# Covering the Loop-Rich Face of a Ferredoxin-Type Domain

## The target surface

The target was a 2Fe-2S ferredoxin-type domain-containing protein from Comamonadaceae. The binder, a 68-residue minibinder built from four helices, covered a face made mostly of loops.

Target sequence: MAVWRVTLGVGGPTFDAPEDQPLMRSAEAAGWPMASSCRNGTCRTCMQRMLSGEVRYRIDWPGVLAEERREGWVLPCVAHPAADIVLE

Starting binder sequence: SEEEYRKEVLRSLELMTKMYLKQRNEFLNQGLSEEEFAEETGHKSVEEFMKYWLDNPDLLIRMAKELQ

Backbone model:
């Protein structure tokens, strides 16, 4: 099981994020709450921009469009880390 | 028109719901429970899935178009 490092803003705090859970859960466990509502990938309240890294979704319907994914937008409530990540 | 918009929403919901059911069937065929599927995906039922997407109809339409 891989554990990745997530940085909250360039030069900001970091936390460890196991690949087998969403980014939001790891952030909350480390004391860094994120905006949320549905937590199931539909409402986009948690939507953040990833400056570097990679995520994978275990659902087939994450509420982020292909164009938005190419621009680095992610849904931390359902996105699992697949590399070290820097969030904007 | 509003009637064309409503038709597009309903068609989009149908496509997205078919995708949800397909993934659920694949999950259950692997021997996992509906409860485990709900925990993994964040949706407790097809009714809940539909409700959340209907609260976001513009996004629903755009997501469904990407599937086509």
């Amino acid at each position: 099981m891989a554990v990745w490092r997530v940085t909250l803003g360039v030069g900001g705090p970091t936390f460890d994020a196991p690949e087998d859970q969403p980014l939001m859960r790891s952030a909350e466990a480390a004391g860094w709450p994120m905006a949320s509502s549905c937590r199931n990938g539909t409402c986009r309240t948690c939507m953040q921009r990833m400056l570097s890294g990679e995520v994978r979704y275990r659902i087939d319907w994450p509420g982020v469009l292909a164009e938005e994914r190419r621009e680095g937008w992610v849904l931390p409530c359902v996105a699992h880390p697949a590399a070290d990540i820097v969030l904007e | 028109s509003e009637e064309e918009y409503r038709k597009e929403v309903l068609r989009s919901l149908e496509l997205m719901t078919k995708m949800y059911l397909k993934q659920r069937n694949e999950f259950l065929n692997q021997g996992l429970s509906e409860e485990e599927f709900a925990e993994e995906t964040g949706h407790k039922s097809v009714e809940e899935f539909m409700k959340y997407w209907l609260d976001n109809p513009d996004l629903l339409i755009r997501m469904a178009k990407e599937l086509q």

One stretch of this face, target Cys38 to Arg44, was largely polar. A second ran from target Arg58 to Leu65 and mixed charge with grease: Arg58 and Asp60 lay close to Ile59, Trp61 and Leu65. Target Trp61 was the centerpiece, touched by binder residues from helix 1, helix 2, helix 3 and the loop between the last two. Helix 4 of the binder reached past it to target Leu65 and Ala66.

Every structure here was computed, and the effect of each change was inferred from how a structure prediction model scored the interface; nothing was measured. Each mutant was built from the current lead, the best design up to that point, and replaced it only if it was predicted to bind better. The starting binder was the first lead.

## The polar loop and the helix 4 edge

The first mutant carried Y52W, R62Y and E66K. Together, these changes were predicted to make binding much weaker, so the starting binder remained the current lead. Tyr52, on helix 3, had rested against target Cys38, Asn40 and Thr42. On helix 4, Arg62 had lain along target Leu65, while the side chain of Glu66 hydrogen-bonded to the backbone of target Ala66. The model could not settle the mutant on the target, so no new contacts could be read. One possible reason is that E66K reversed the charge of a side chain already in a polar contact, but the three changes were not separated.

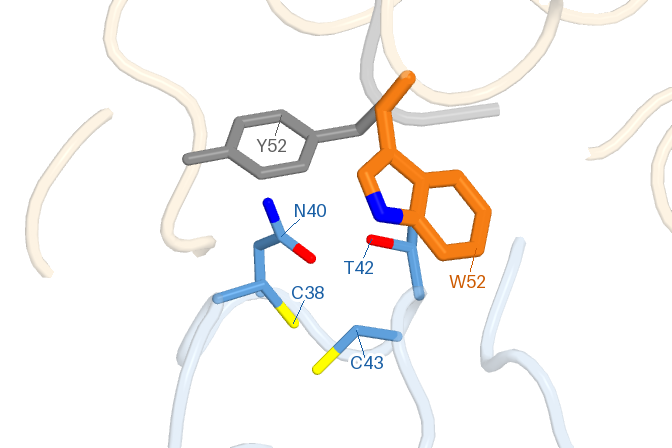
Y52W, with the old side chain in gray, the new one in orange and target residues Cys38, Asn40, Thr42 and Cys43 in blue. Throughout, dashed lines are the polar contacts of just the one model drawn; the text follows the consensus of the predictions, so the two can differ.

## Around Trp61 and Asp60

The next mutant combined Y20W, Q23E and H43F. Probably, these changes left the binder holding the target far less tightly, by the model's estimate, and the lead did not change. In the lead, Tyr20 and Gln23 on helix 1 both lay against target Trp61. Gln23 also hydrogen-bonded through its side chain to the backbone of target Arg58 and Asp60, and His43, in the loop before helix 3, contacted target Asn40 and Trp61. Q23E may have hurt by placing a negative charge beside the negatively charged target Asp60.

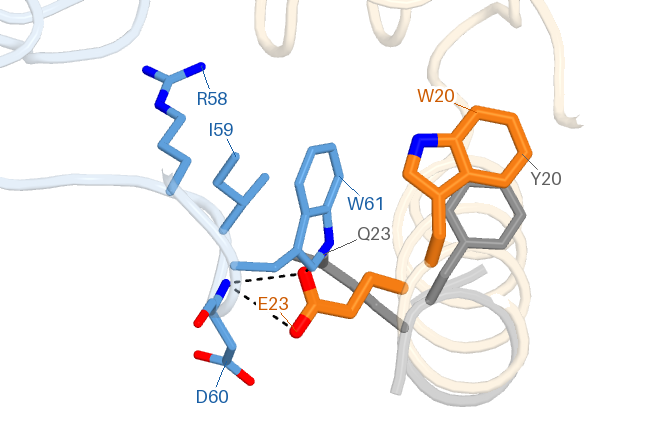
Q23E and Y20W beside target residues Arg58, Ile59, Asp60 and Trp61.

Q23V was then paired with Y52F. Relative to the current lead, the pair was predicted to make the interaction with the target much weaker, and it was set aside. Valine cannot make the side-chain hydrogen bonds that Gln23 had offered to the backbone of target Arg58 and Asp60, which is a likely part of the loss. Y52F removed only a hydroxyl from the tyrosine against target Cys38, Asn40 and Thr42. How much each change contributed is unknown.

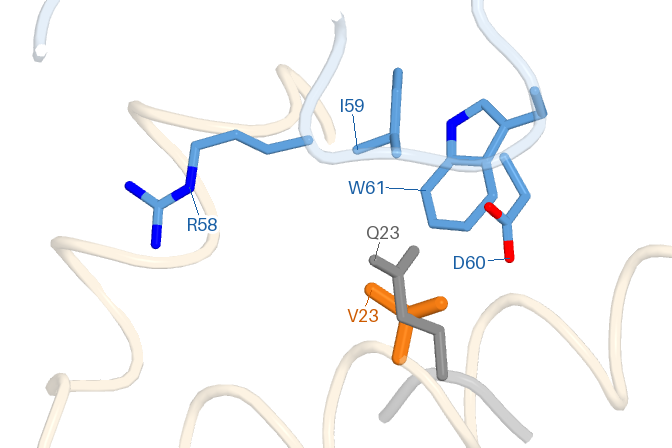
Q23V beside target residues Arg58, Ile59, Asp60 and Trp61.

Another mutant joined Y20W to T41Y and N56H. For this variant, binding was expected to be much weaker than the current lead's, and the lead stood. Thr41, on helix 2, was a small residue touching target Ile59 and Trp61. Asn56, in the loop before helix 4, made only marginal contact with target Thr42. Y20W and T41Y both put larger side chains against target Trp61, so crowding is a plausible cause, though the model gave no dependable arrangement to confirm it.

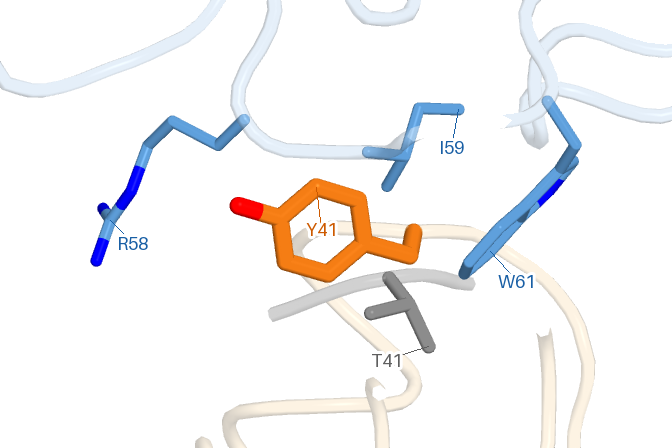
T41Y beside target residues Arg58, Ile59 and Trp61.

## From Arg58 to Ala66

M19P, E40D and L59Y came next: predicted binding deteriorated sharply versus the current lead, which was kept. Met19 had sat on helix 1 against target Asp60, and Glu40 on helix 2 had formed a salt bridge with target Arg58. Leu59, on helix 4, had nestled among target Arg44, Gly63 and Leu65. Proline is a poor fit inside a helix, so M19P may have disturbed the binder itself, but the other two changes could also have contributed.

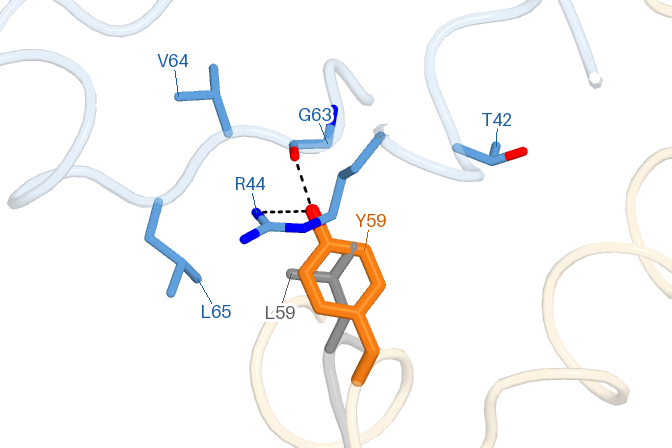
L59Y beside target residues Thr42, Arg44, Gly63, Val64 and Leu65.

The following mutant held W53F and R62K. The two changes were predicted to make binding much weaker, and neither was carried forward. Trp53, on helix 3, had spanned target Thr42 and Trp61. Phenylalanine keeps an aromatic ring but a smaller one, so it probably covered less of that surface. R62K kept the positive charge next to target Leu65, which makes it the milder change on paper, though the result cannot be divided between them.

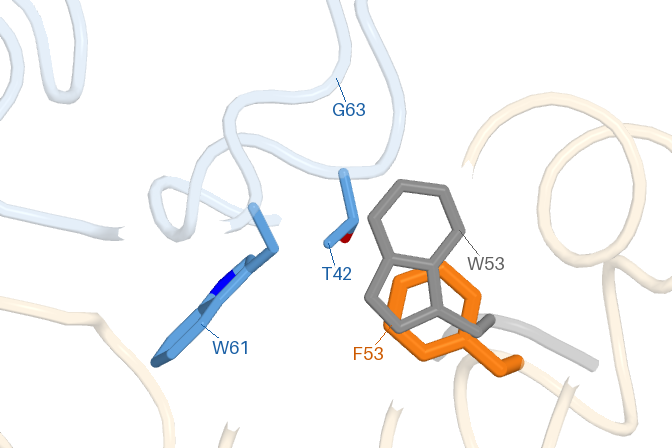
W53F beside target residues Thr42, Trp61 and Gly63.

Y20L, F49H and E66D were then tried together. Probably, they left the binder gripping the target far less tightly, according to the prediction, and the lead was unchanged. Tyr20 on helix 1 and Phe49 on helix 3 had both lain against target Trp61. Y20L gave up an aromatic ring there, and F49H exchanged a greasy ring for a more polar one. E66D kept the negative charge but shortened the side chain that reached the backbone of target Ala66. The loss of aromatic, greasy surface around target Trp61 is a reasonable suspect.

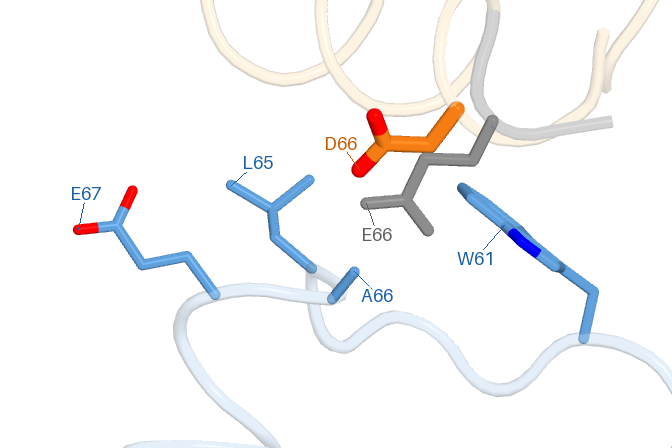
E66D beside target residues Trp61, Leu65, Ala66 and Glu67.

The next pair was W53M and E66I. Relative to the current lead, it was predicted to make the interaction with the target much weaker, so the starting binder still led. W53M took the aromatic ring away from target Thr42 and Trp61. E66I put a greasy side chain where glutamate had both touched target Leu65 and hydrogen-bonded to the backbone of target Ala66. Isoleucine could keep the first kind of contact but not the second, which may explain part of the drop.

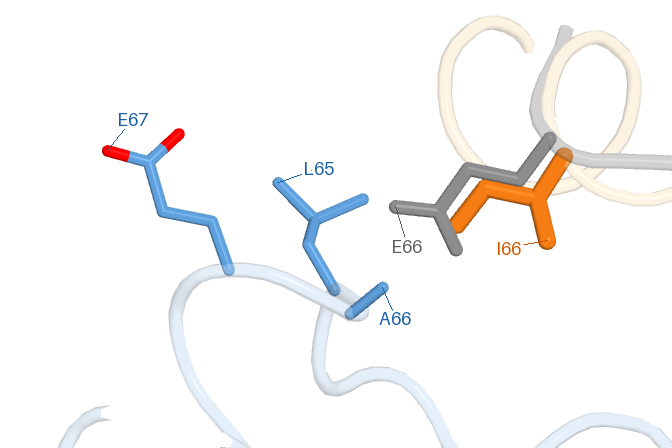
E66I laid onto the earlier design's pose, beside target residues Leu65, Ala66 and Glu67.

## Helix 1 and the Asn40 loop

A mutant with M19Y, G42S and E48H followed. For this variant, binding was expected to be stronger than the current lead's, and it became the new lead. Met19 had rested on target Asp60, whereas Tyr19 made only a slight contact with target Trp61. Gly42, in the loop after helix 2, had made marginal contact with target Asn40. Ser42 sat firmly against that residue, and its side chain hydrogen-bonded to the backbone of target Arg39. Position 48, on helix 3, grazed target Asn40 before and after. Elsewhere, Met63 gained a contact with target Pro62. The polar side chain that serine brought to a polar loop probably helped, but the three changes arrived together.

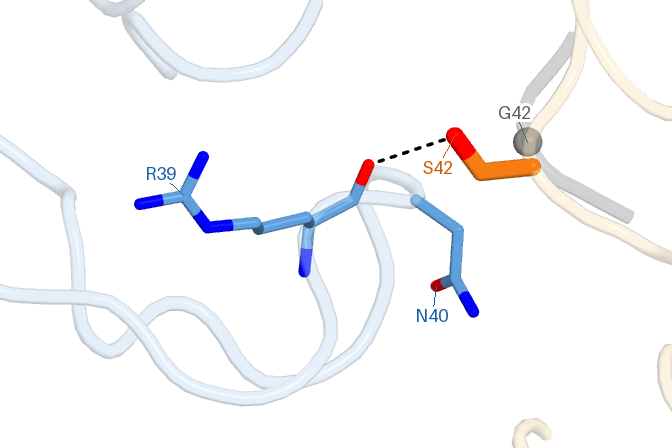
G42S beside target residues Arg39 and Asn40.

From this new lead, Q23R, R62P and E66K were combined: predicted binding deteriorated sharply versus the current lead, and the changes were dropped. Gln23 still hydrogen-bonded to the backbone of target Arg58 and Asp60 in the lead, and touched target Ile59 and Asp60. Q23R replaced that neutral side chain with a larger, positively charged one close to target Arg58. R62P also put a proline in helix 4, which may have strained the fold, so the cause remains open.

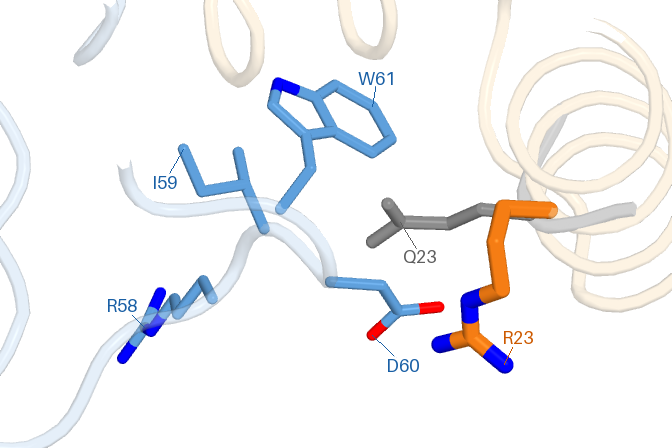
Q23R laid onto the earlier design's pose, beside target residues Arg58, Ile59, Asp60 and Trp61.

Y19I and Q23W were paired next. They were predicted to make binding much weaker, and the lead held its place. Tyr19 had only brushed target Trp61, so its contact says little about the size of the fall. Gln23 had more to lose: tryptophan is far bulkier and poorly matched to the polar contacts that glutamine made with the backbone of target Arg58 and Asp60. That is an inference, since the two changes were never tried separately.

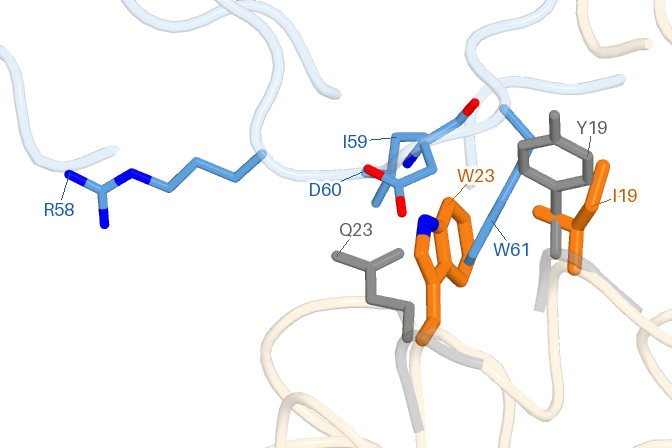
Q23W and Y19I laid onto the earlier design's pose, beside target residues Arg58, Ile59, Asp60 and Trp61.

Another helix 1 mutant carried Y19V and Y20I. Probably, these changes left the binder holding the target far less tightly, in the model's view, and they were not kept. Tyr20 had lain squarely against target Trp61, with Tyr19 grazing the same residue. Both changes replaced an aromatic ring with a smaller, branched aliphatic side chain. Losing two rings near a target tryptophan is a plausible reason for the weakening.

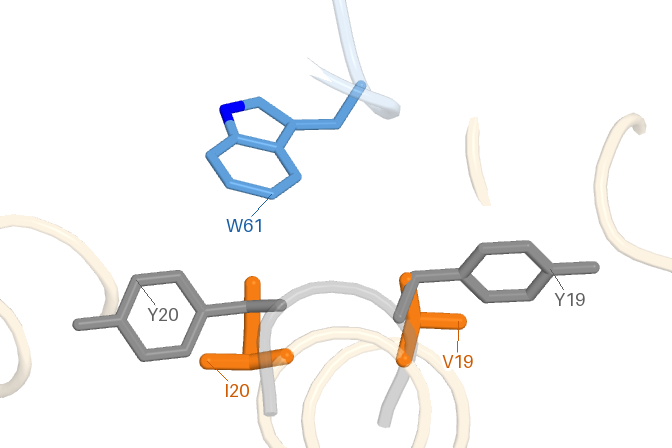
Y19V and Y20I laid onto the earlier design's pose, beside target residue Trp61.

Y19F was then tried with S42Q. Relative to the current lead, the pair was predicted to make the interaction with the target stronger, and this mutant took over as lead. Phe19 kept the ring and the same slight contact with target Trp61. Gln42 gave up serine's hydrogen bond to the backbone of target Arg39, but its longer side chain lay against both target Arg39 and Asn40. His43 lost its contact with target Trp61. Broader cover of the polar loop may have helped, yet the contacts do not fully explain the gain.

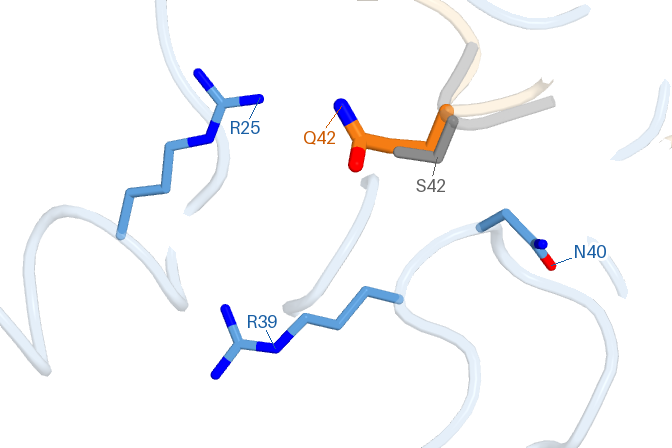
S42Q beside target residues Arg25, Arg39 and Asn40.

## The aromatic cluster and its neighbors

The next mutant joined H43F to W53F. For this variant, binding was expected to be much weaker than the current lead's, and the lead remained in place. His43 now touched only target Asn40, while Trp53 still covered target Thr42 and Trp61. H43F set a nonpolar ring against a polar asparagine, a probable mismatch, and W53F again shrank the ring on helix 3. Either could have mattered.

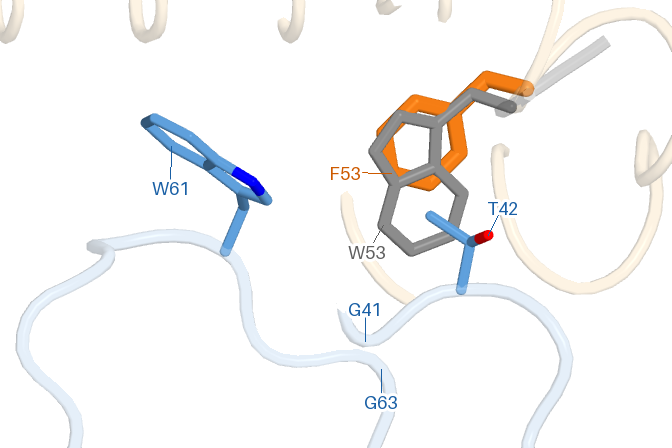
W53F laid onto the earlier design's pose, beside target residues Gly41, Thr42, Trp61 and Gly63.

Y20F, M63W and E66K were combined next: predicted binding deteriorated sharply versus the current lead, which was retained. Met63, on helix 4, had fitted among target Trp61, Pro62, Gly63 and Leu65. Tryptophan is bulkier and more rigid than methionine, so it may not have fitted there. Y20F kept the ring against target Trp61 but lost its hydroxyl, and E66K again reversed the charge near target Ala66.

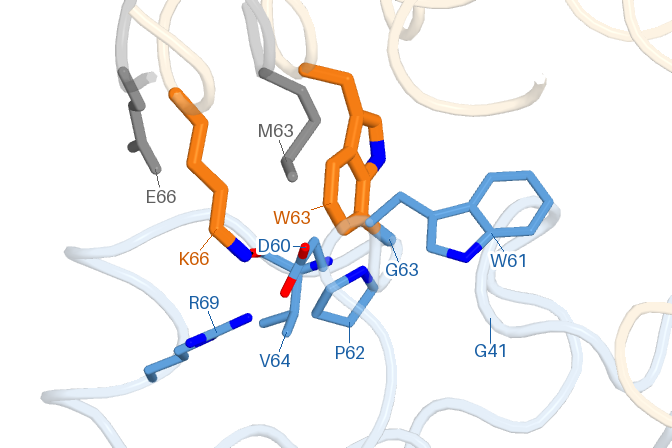
M63W and E66K beside target residues Gly41, Asp60, Trp61, Pro62, Gly63, Val64 and Arg69.

Q42G was then added to H43F and W53F. The three changes were predicted to make binding much weaker, and none was adopted. Q42G stripped away the side chain that had covered target Arg39 and Asn40, a likely cost. The other two changes had already accompanied a large predicted loss without it, so this mutant says little about position 42 alone.

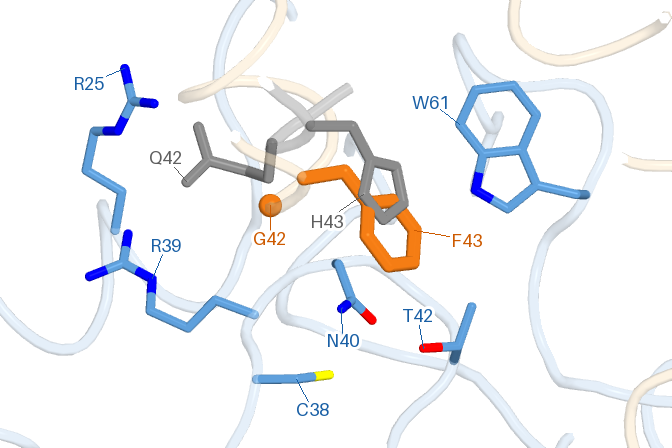
H43F and Q42G beside target residues Arg25, Cys38, Arg39, Asn40, Thr42 and Trp61.

A further mutant carried L10Y, W53F and N56R. Probably, these changes left the binder gripping the target far less tightly, as modelled, and the lead was not replaced. Leu10, on helix 1, had no steady contact with the target, so the contacts offer no explanation for any effect of L10Y. Asn56 had hydrogen-bonded through its side chain to the backbone of target Thr42. Arginine is much larger and charged, and may have upset that contact, while W53F once more reduced the ring over target Trp61.

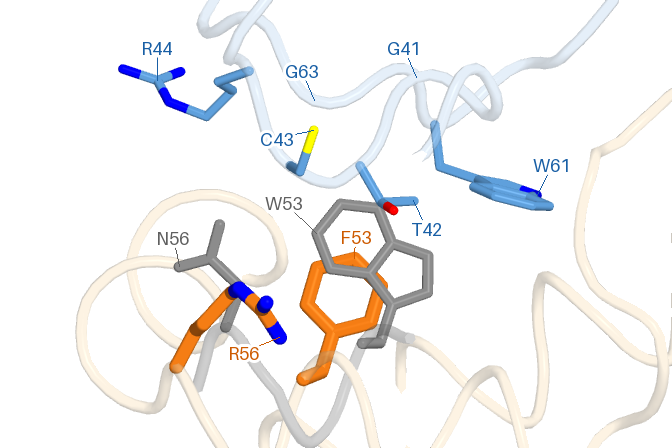
W53F and N56R beside target residues Gly41, Thr42, Cys43, Arg44, Trp61 and Gly63.

The overall best was therefore the mutant that introduced Y19F and S42Q. It differed from the starting binder by M19F, G42Q and E48H, and was predicted to bind far more strongly.

Final binder sequence: SEEEYRKEVLRSLELMTKFYLKQRNEFLNQGLSEEEFAEETQHKSVEHFMKYWLDNPDLLIRMAKELQ

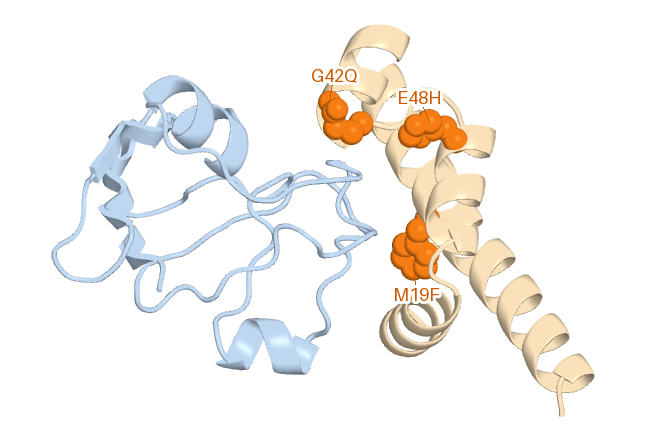
The whole final complex, with the target in pale blue, the binder in pale orange and the side chains that differ from the start as orange spheres.

## What this target wants from a binder

The predictions favor an aromatic cradle around target Trp61: Tyr20, Phe49 and Trp53 of the binder, with small Thr41 beside them. Tryptophan, phenylalanine, leucine and isoleucine at position 20 all appeared in much weaker mutants, as did phenylalanine and methionine at position 53. Every one of them had company, so the case for keeping Tyr20 and Trp53 is consistent but not proven.

Next to that cradle, position 23 appears to need a neutral, polar side chain that can hydrogen-bond to the backbone of target Arg58 and Asp60. Glutamine did this, while acidic, basic, greasy and bulky aromatic replacements all came with large predicted losses. Glu26 lies near target Asp60 with the same charge, a possible weak point that was never tested.

At the polar loop, the predictions favor a side chain at position 42 that can cover target Arg39 and Asn40. Serine and then glutamine accompanied gains, and a return to glycine accompanied a loss, always alongside other changes. Tyr52, His43 and Asn56 also serve this region, and no replacement tried at those positions came with a gain. Position 19 touches the target only lightly. Tyrosine and phenylalanine there accompanied gains, whereas proline, isoleucine and valine did not.

Along helix 4, Leu59 and Met63 supply flexible, greasy contacts around target Gly63 and Leu65, and aromatic replacements there fell in weaker mutants. Glu66 seems to need both its charge and its length to meet the backbone of target Ala66, since lysine, aspartate and isoleucine all appeared in losing combinations. The changes to avoid, as far as these predictions go, are prolines within helices, charge swaps at polar contacts and the loss or shrinking of rings around target Trp61. Testing them one at a time would show which of these lessons stands on its own.